Mutating a minibinder against a DUF4398 domain-containing protein

The surface that the binder covers on its target, a DUF4398 domain-containing protein from Pseudomonadota, mixes aromatic, aliphatic and charged side chains. It includes a helical face bearing tyrosines and basic residues, a neighbouring patch of helix and proline-containing loops, and part of the hydrophobic N-terminal stretch. All structures and changes in binding described here come from computation, and none has been measured.

Target sequence: MPTLLLVMSFSVAACDGGLKSPSDVFLIPKDQIEAITKQANFGDVDAVKRLIAHYEASPENDAIAEEWRAKARALGDAQELYYFAKRQFTGAIIETESAKKREMLMGALKAAEQSLSSREDASTKQLIEEITRSLNNI

Starting binder, 77 residues: QARKHPVNMAEDSVERLFKLAMEQAKKNGDGFVEKGQFLKLFEEVMKDEKGLTPAEREQAFMDAFVDFPTIMKKLNQ

Backbone model:
């Protein structure tokens, strides 16, 4: 199930007595984290994506979240490849050094093409066009 | 920057979302916005949007959330 679908259901049924912050809806209960981490280490992509949502919910955990995002990309997850490409593209747009900008755009392109190869997606096609246009204008 | 917003959001909605998120980061004191806080702001900005499927809405949220740290850095320059 999509993460936002679960979150939207929670928003309708939310109780204020058990939540510490709005981000709690993304968290894995503490007593389940070890088991889900073992599943993710064995290549269960859904477990990896659950850990990504858990850690990226708080900015202090972004380094750990990035480790799990990289695992998802290595497993070929189209969604995480797309978001990596988008991060690299947006970073490249503000990058002022041409050599680094080109490197970021090439990395974005590779990830976007990998994403498209496993999932046909209009947003990914549009991102590839934007990346290609930016490369041609360096 | 000459790109159209690919996130299925109106341009004024994107601007409003990022402005509200920057205000929230200031209130937080550390310059960051948690994913749940960003989601609440997104839902407020998009409350009248009726033309997106649930999948498109999720994509719009994540596109904006993924971009926000970089946009915030640019706007603070």
């Amino acid at each position: 199930m999509p993460t936002l679908l679960l979150v939207m259901s929670f928003s309708v049924a939310a109780c204020d007595g058990g939540l510490k912050s709005p981000s709690d809806v993304f968290l894995i209960p503490k007593d389940q984290i070890e088991a889900i981490t073992k599943q993710a280490n064995f290549g269960d992509v859904d477990a990896v994506k659950r850990l990504i949502a858990h850690y990226e919910a708080s900015p202090e955990n972004d380094a750990i979240a990035e480790e799990w995002r990289a695992k998802a990309r290595a497993l070929g997850d189209a969604q995480e490849l797309y978001y990596f490409a988008k991060r690299q593209f947006t970073g490249a747009i503000i990058e002022t050094e041409s050599a680094k900008k080109r490197e970021m755009l090439m990395g974005a392109l590779k990830a976007a093409e990998q994403s498209l190869s496993s999932r046909e997606d209009a947003s990914t096609k549009q991102l590839i066009e934007e990346i290609t246009r930016s490369l041609n204008n360096i | 920057q000459a790109r159209k917003h690919p996130v299925n959001m109106a341009e004024d909605s994107v601007e409003r979302l990022f402005k509200l998120a920057m205000e929230q980061a200031k209130k937080n004191g550390d310059g960051f916005v948690e994913k749940g806080q960003f989601l609440k702001l997104f839902e407020e900005v998009m409350k009248d949007e009726k033309g997106l499927t649930p999948a498109e809405r999720e994509q719009a949220f994540m596109d904006a959330f993924v971009d926000f740290p970089t946009i915030m850095k640019k706007l603070n320059q």

The binder's second helix and the loop before it lie against the target's Pro22, Ser23, Phe26, Glu56, Ala57 and Pro59. Its third helix follows the target's helical face from Tyr82 to Ile94. Each trial mutates the current lead, the best design so far, and is compared with it.

Trial 1. E43R/D63G alters the binder's second and third helices. Glu43 only grazes the target's Met8, while Asp63 hydrogen-bonds to the target's Tyr82 and rests against Tyr82 and Lys86. The predicted verdict on binding is that it is much worse. The variant cannot be placed reliably on the target. Glycine removes a hydrogen-bonding side chain and tends to loosen a helix, although the charge reversal at position 43 may also contribute.

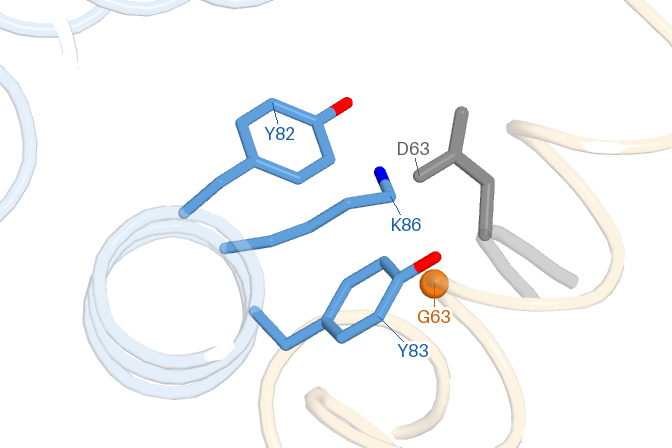
D63G overlaid on the earlier pose near target Tyr82, Tyr83 and Lys86, with the old side chain gray, the new one orange and target residues blue. Each close-up shows one of several predicted models, with close polar atoms joined by dashes; some don't hold up in repeat predictions, and the text doesn't count them.

Trial 2. K40R/E58R replaces the binder's Lys40, which lies against the target's Pro22, and Glu58, which lies against its Leu4. Given these mutations, the model would expect greatly diminished binding. No dependable binding mode emerges. The first exchange keeps its charge and the second reverses it, but the modest original contacts do not explain so large a loss.

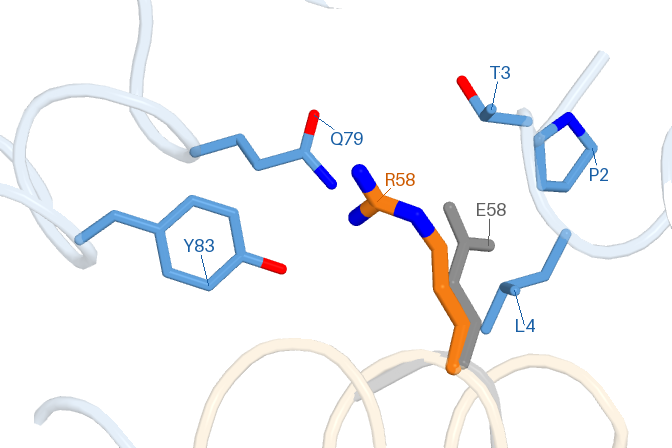
E58R overlaid on the earlier pose, with target Leu4, Gln79 and Tyr83.

Trial 3. E34S/M62R changes the binder's loop residue Glu34, hydrogen-bonded to the target's Ser23, and Met62, which packs against its Tyr83. Carrying both, the binder is predicted to attach far less firmly. The pose shifts, and Ser34 merely brushes the target's Ala57 and Pro59. Arg62 still meets Tyr83 and forms salt bridges with the target's Glu56 and Glu80, but sits close to its positively charged Arg69. The new salt bridges apparently cannot offset the repulsion, the lost hydrogen bond or both.

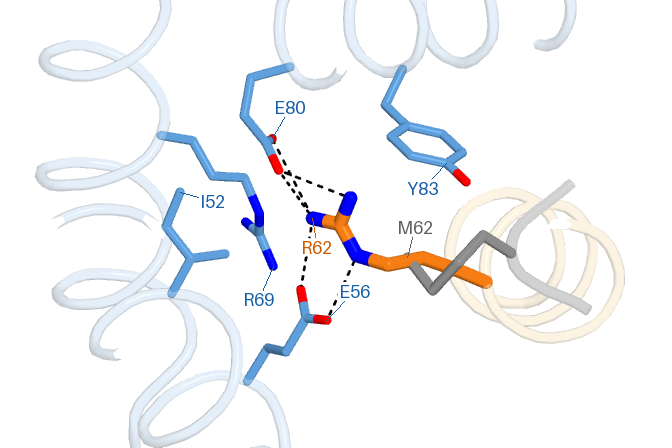
M62R among target Glu56, Arg69, Glu80 and Tyr83.

Trial 4. F65D/K74L falls within the binder's third helix, where Phe65 lightly touches the target's Glu56 and Lys74 lies on its Ile94. After these mutations, the binder is expected to show a large loss in affinity relative to the current lead. Its placement becomes uncertain. Leucine seems a reasonable neighbour for isoleucine, whereas aspartate trades an aromatic ring for a negative charge near a glutamate. That is a plausible cause, though the mutations are not tested separately.

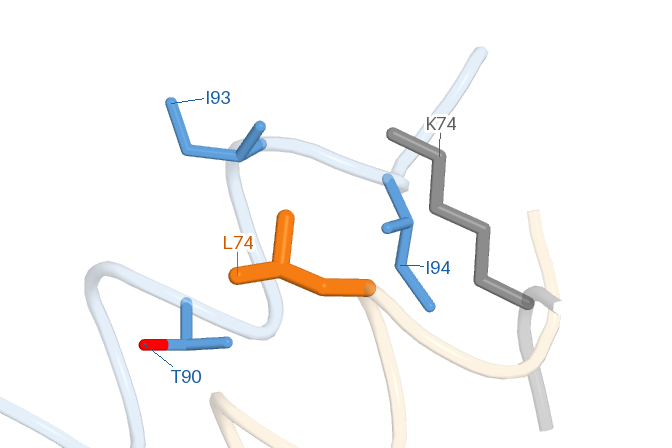
K74L overlaid on the earlier pose beside target Thr90, Ile93 and Ile94.

Trial 5. E34I/F61W replaces the binder's Glu34, the partner of the target's Ser23, and Phe61, which has no persistent target contact at this stage. The computed verdict is a severe worsening of binding, and no trustworthy complex is found. The isoleucine side chain cannot hydrogen-bond to Ser23, and the larger tryptophan ring might crowd the binder's own packing.

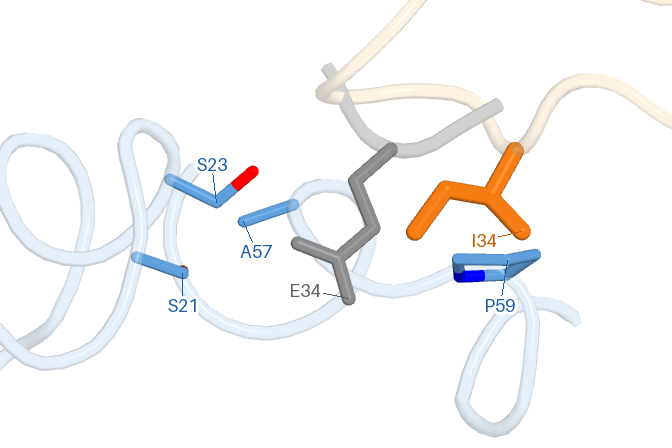
E34I overlaid on the earlier pose, with target Ser23, Ala57 and Pro59.

Trial 6. K35H/V66W involves both interface helices of the binder. Lys35 packs against the target's Phe26, Glu56 and Ala57, forms a salt bridge with Glu56 and shares a backbone hydrogen bond with Ala57. Val66 sits against the target's Tyr83 and Arg87. Given this pair, the model would expect sharply reduced binding. It settles on no clear pose. Histidine lacks lysine's reach and dependable positive charge, and tryptophan may be too large for the valine site.

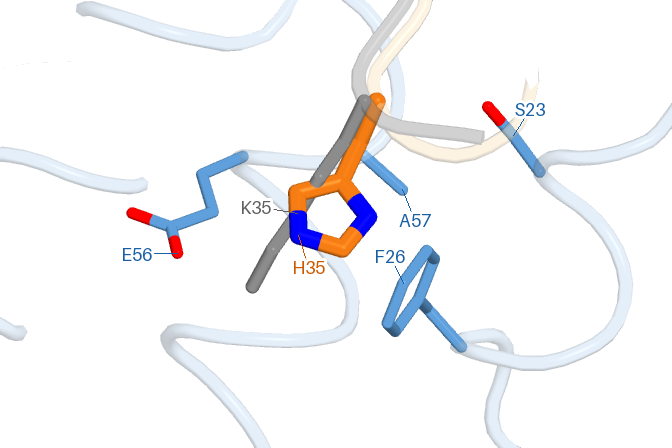
K35H overlaid on the earlier pose amid target Phe26, Glu56 and Ala57.

Trial 7. Q37W/V66D mutates the binder's Gln37, at the fringe of the target's Pro22 and Ser23, and Val66, against its Tyr83 and Arg87. Carrying these mutations, the binder is predicted to hold the target much less firmly. Its position is left unresolved. Although aspartate could in principle pair with Arg87, it gives up nonpolar packing and is costly to shield from water. The bulk added at position 37 may matter too.

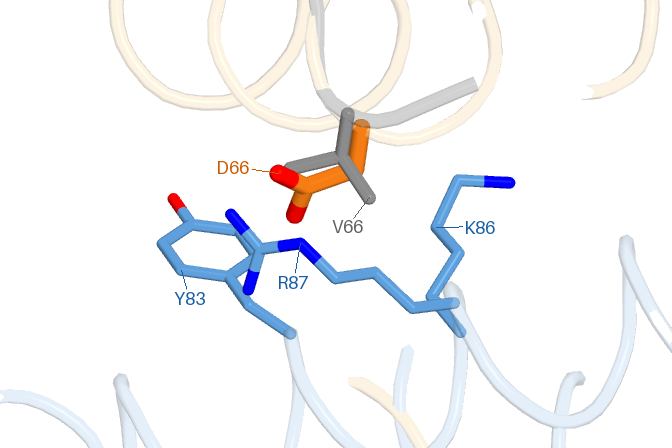
V66D overlaid on the earlier pose, facing target Tyr83, Lys86 and Arg87.

Trial 8. P6V/E58L exchanges the binder's Pro6, a loop residue that skims the target's Ser123 and Gln126, and Glu58, next to its Leu4. After the exchange, predicted affinity falls far below that of the current lead. No convincing docked structure results. Leucine beside leucine looks chemically sensible, and the contacts offer no clear explanation, although losing proline could make the binder's N-terminal loop more flexible.

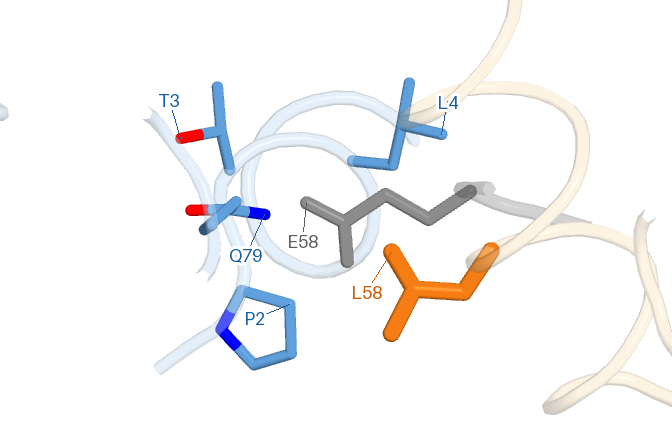
E58L overlaid on the earlier pose near target Pro2, Thr3 and Leu4.

Trial 9. F32L/F65M replaces two aromatic residues of the binder with flexible nonpolar ones. Phe32 rests on the target's Pro59, and Phe65 is in marginal contact with its Glu56. The verdict, as modelled, is much poorer binding, with no reliable arrangement of the two chains. Aromatic rings stack well on proline and can also brace a small fold, so hydrophobicity alone may not be enough at one or both sites.

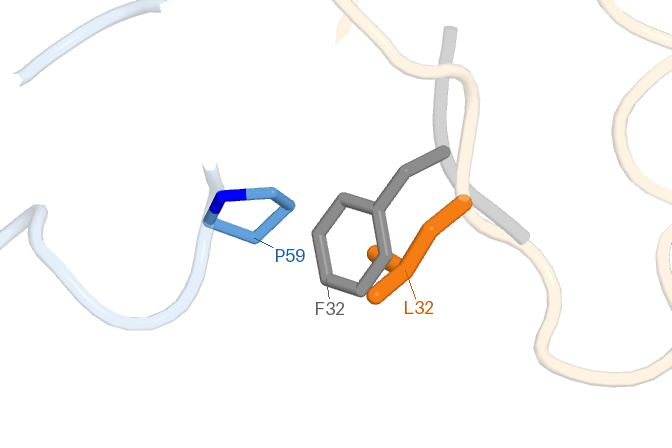
F32L beside target Pro59.

Trial 10. V66A/D67P changes adjacent residues in the binder's third helix. Val66 contacts the target's Tyr83 and Arg87, while Asp67 forms a salt bridge with its Lys86 and both hydrogen-bonds to and packs against its Thr90. Given these mutations, the model would expect far weaker binding. The complex is poorly defined. Alanine offers less packing surface, and proline removes the acidic group and probably distorts the helix where it meets the target.

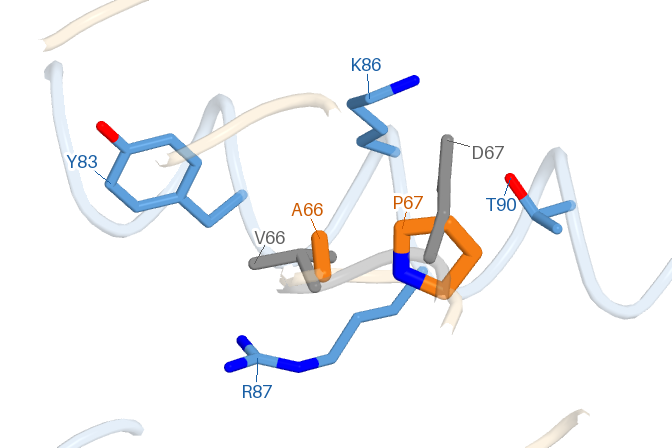
V66A/D67P overlaid on the earlier pose along target Tyr83, Lys86, Arg87 and Thr90.

Trial 11. F32Y/K35S alters the binder's Phe32, on the target's Pro59, and Lys35, which lies across its Phe26, Glu56 and Ala57. Carrying this pair, the binder is expected to attach much more loosely. No pose can be assigned with confidence. Tyrosine keeps the aromatic ring, so the likelier cause is serine, which has neither the length nor the charge to replace lysine opposite Glu56.

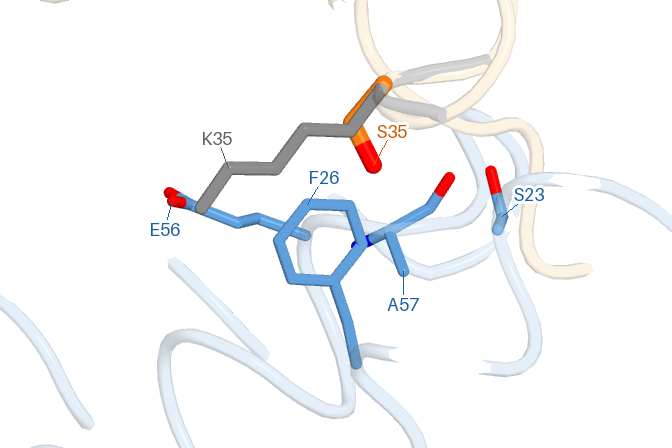
K35S overlaid on the earlier pose, with target Phe26, Glu56 and Ala57.

Trial 12. R3N/E15Q neutralizes Arg3 in the binder's N-terminal loop and Glu15 in its first helix, neither of which touches the target consistently. After these mutations, the binder shows a predicted gain in affinity and becomes the current lead. Neither amide makes a lasting target contact, and the binder's Asp63 loses its packing against the target's Tyr82. The contacts do not account for the gain, which may arise indirectly through the binder's conformation or charge distribution.

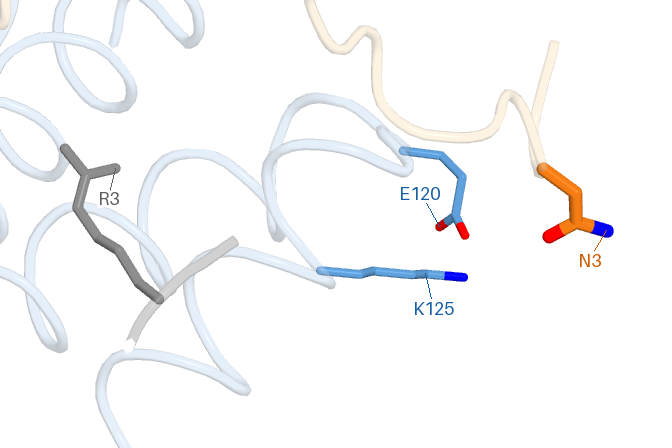
R3N with the old binder overlaid on the new pose, near target Glu120 and Lys125.

Trial 13. E34S/M62F is made on the R3N/E15Q lead. Here the binder's Glu34 hydrogen-bonds to the target's Ser23 and also lies against its Pro59, while Met62 meets its Tyr83. The predicted verdict is greatly worsened binding, and the binder finds no well-defined site. Serine may be too short to reach Ser23, and a rigid ring may fit less well than methionine. Since E34S accompanies both mutations tried at position 62, their effects remain entangled.

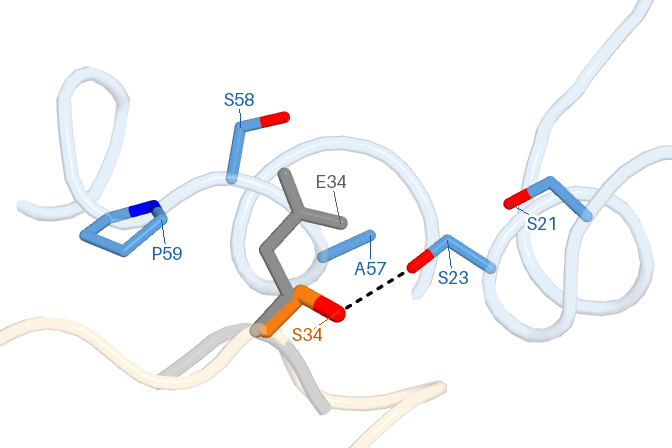
E34S near target Ser23, Ala57 and Pro59.

Trial 14. K4E/P69S reverses the charge of the binder's Lys4, which grazes the target's Ala122, and replaces Pro69, a third-helix residue with no regular target contact. Given these mutations, the model would expect improved binding, and both are carried forward. Glu4 still only grazes Ala122, and Ser69 makes no sustained contact. Elsewhere, the binder's Asn3 gains a backbone hydrogen bond with the target's Ala122, and its Val7 gains one with Ser123. Binder Asp63 regains its packing on target Tyr82, while binder Thr70 loses its packing on target Ile94. Removing proline may relax the helix, and Glu4 may reposition the loop, but neither can be credited alone.

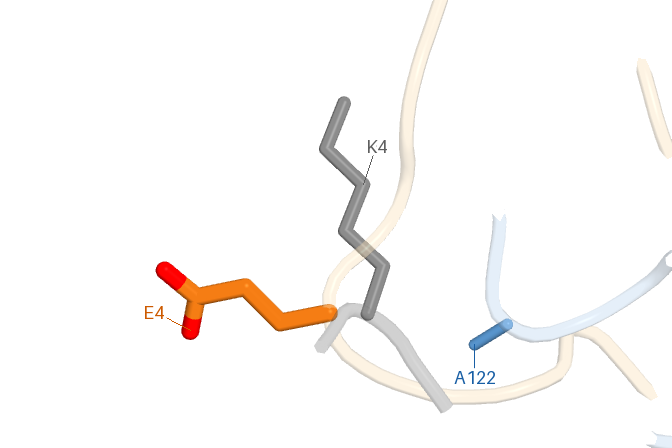
K4E beside target Ala122.

Trial 15. K35G/V66Y is made on the lead carrying R3N/K4E/E15Q/P69S. The binder's Lys35 retains its contacts with the target's Phe26, Glu56 and Ala57, and Val66 now lies against its Tyr83, Lys86 and Arg87. Carrying the new pair, the binder is predicted to attach far less firmly. The model gives no credible pose. Glycine abolishes the salt bridge and side-chain packing at position 35, while tyrosine may overfill a site suited to valine's size.

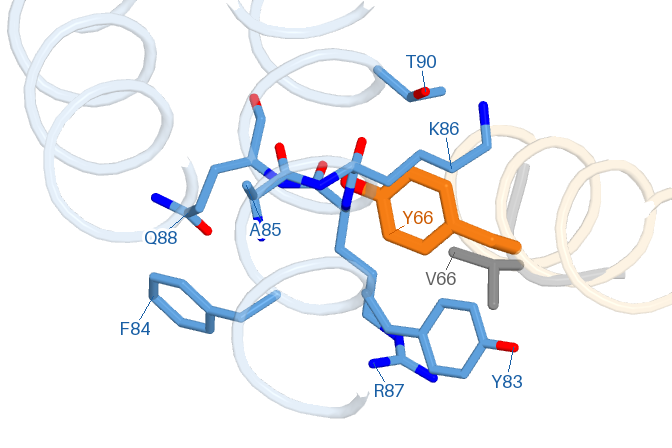
V66Y overlaid on the earlier pose, with target Tyr83, Lys86, Arg87 and Thr90.

Trial 16. F61M/F65E replaces two rings a turn apart in the binder's third helix. In the current lead, Phe61 packs against the target's Phe26 and Phe65 against its Glu56. After these mutations, the computed affinity is much lower. The binder adopts a different pose, in which Met61 has no stable target contact and Glu65 lies against the target's Tyr83 and Lys86, forming a salt bridge with the latter. This suggests that the rings help set the binder's orientation, a role the new ion pair does not fill.

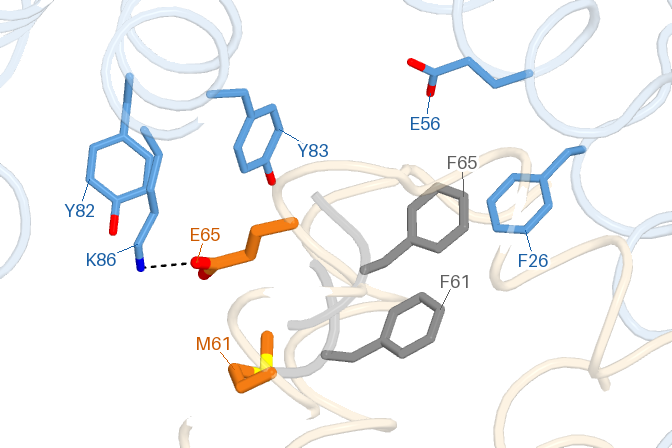
F61M/F65E with target Phe26, Glu56, Tyr83 and Lys86.

Trial 17. N3Q/D67L changes the binder's Asn3, which makes backbone hydrogen bonds with the target's Asp121 and Ala122, and Asp67, which pairs with its Lys86 and hydrogen-bonds to its Thr90. The modelled verdict is a steep decline in binding. Leu67 keeps only a nonpolar contact with Thr90, and Gln3 no longer engages the target. The binder's Pro6 also loses the target's Ala122 and Gln126, and its Val7 loses the bond to Ser123. Polar anchoring is lost in two places, and either loss could be responsible.

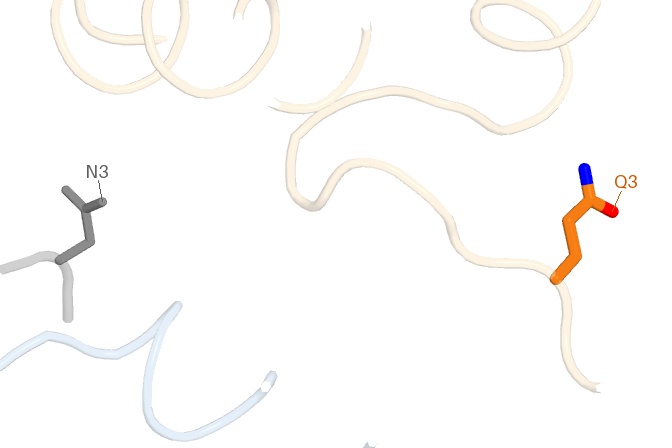
N3Q with the old binder overlaid on the new pose and no target residue close enough to draw.

Trial 18. E34D/E58G shortens the binder's Glu34, which contacts the target's Ser23 and Pro59, and removes the side chain of Glu58, which by now makes no steady contact. Given these mutations, the model would expect essentially unaltered binding, and the current lead stays. Asp34 keeps the hydrogen bond to Ser23 but not the packing on Pro59, and Gly58 remains unengaged. Set beside the serine and isoleucine variants, this suggests that a carboxylate matters more than exact length at position 34.

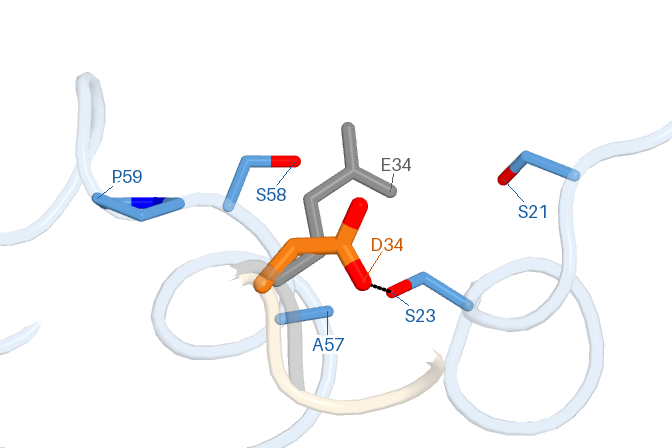
E34D near target Ser23, Ala57 and Pro59.

Trial 19. F61E/F65M mutates the binder's Phe61, on the target's Phe26, and Phe65, on its Glu56. Carrying these mutations, the binder is expected to grip the target far less firmly. It takes up another pose, with Glu61 making no persistent contact and Met65 against the target's Leu19. Exchanging which site receives the charge does not help, consistent with a need for phenylalanine at one or both positions.

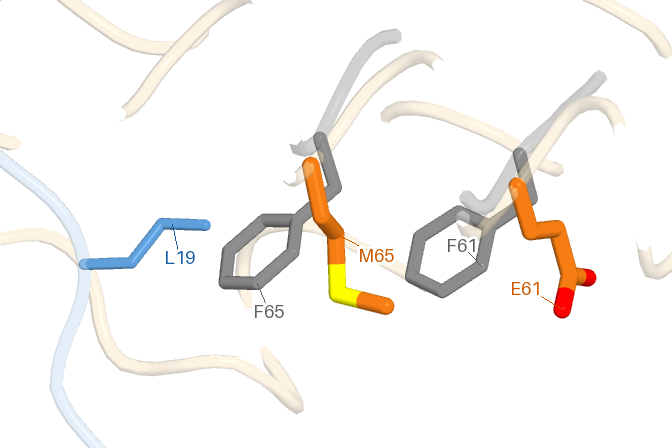
F61E/F65M with the old binder overlaid on the new pose, and target Leu19.

The best design is that of trial 14, which carries R3N/K4E/E15Q/P69S. It is predicted to bind far better than the starting design, with a confidently modelled interface.

Final binder: QANEHPVNMAEDSVQRLFKLAMEQAKKNGDGFVEKGQFLKLFEEVMKDEKGLTPAEREQAFMDAFVDFSTIMKKLNQ

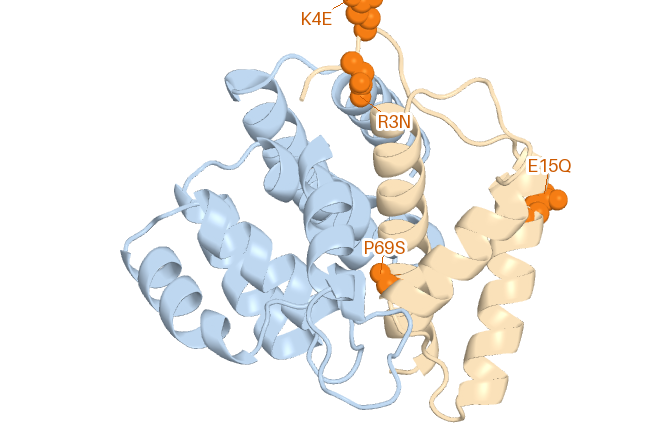
The final complex, with the target pale blue, the binder pale orange and side chains that differ from the start shown as orange spheres.

The predictions favor a binder that keeps its central contacts, though paired mutations make each position's role an inference. Against the target's Ser23, Phe26, Glu56 and Pro59, they favor an aromatic ring at binder position 32, an acid at 34, a long, positive lysine at 35, and phenylalanines at 61 and 65. Along the target's Tyr82, Tyr83, Lys86, Arg87 and Thr90, they favor flexible, nonpolar Met62 and compact Val66, with aspartates at 63 and 67 to serve the hydroxyl groups and Lys86.

At the edges, the favored design lays its N-terminal loop, through Asn3, Pro6 and Val7, along the target's Asp121 to Ser123 and Gln126. Its Lys73 and Lys74 form salt bridges with the target's Asp62 and Glu95, respectively, although Lys74 also lies near the target's like-charged Lys100.

The predictions disfavor variants that shorten Lys35, change the size or charge of Val66, remove the interface acids, or put proline in the contacting part of the third helix. A new salt bridge offers no assurance when the pose moves to make it. The predicted gains come from mutations at positions with little or no initial target contact, with the central side chains left intact.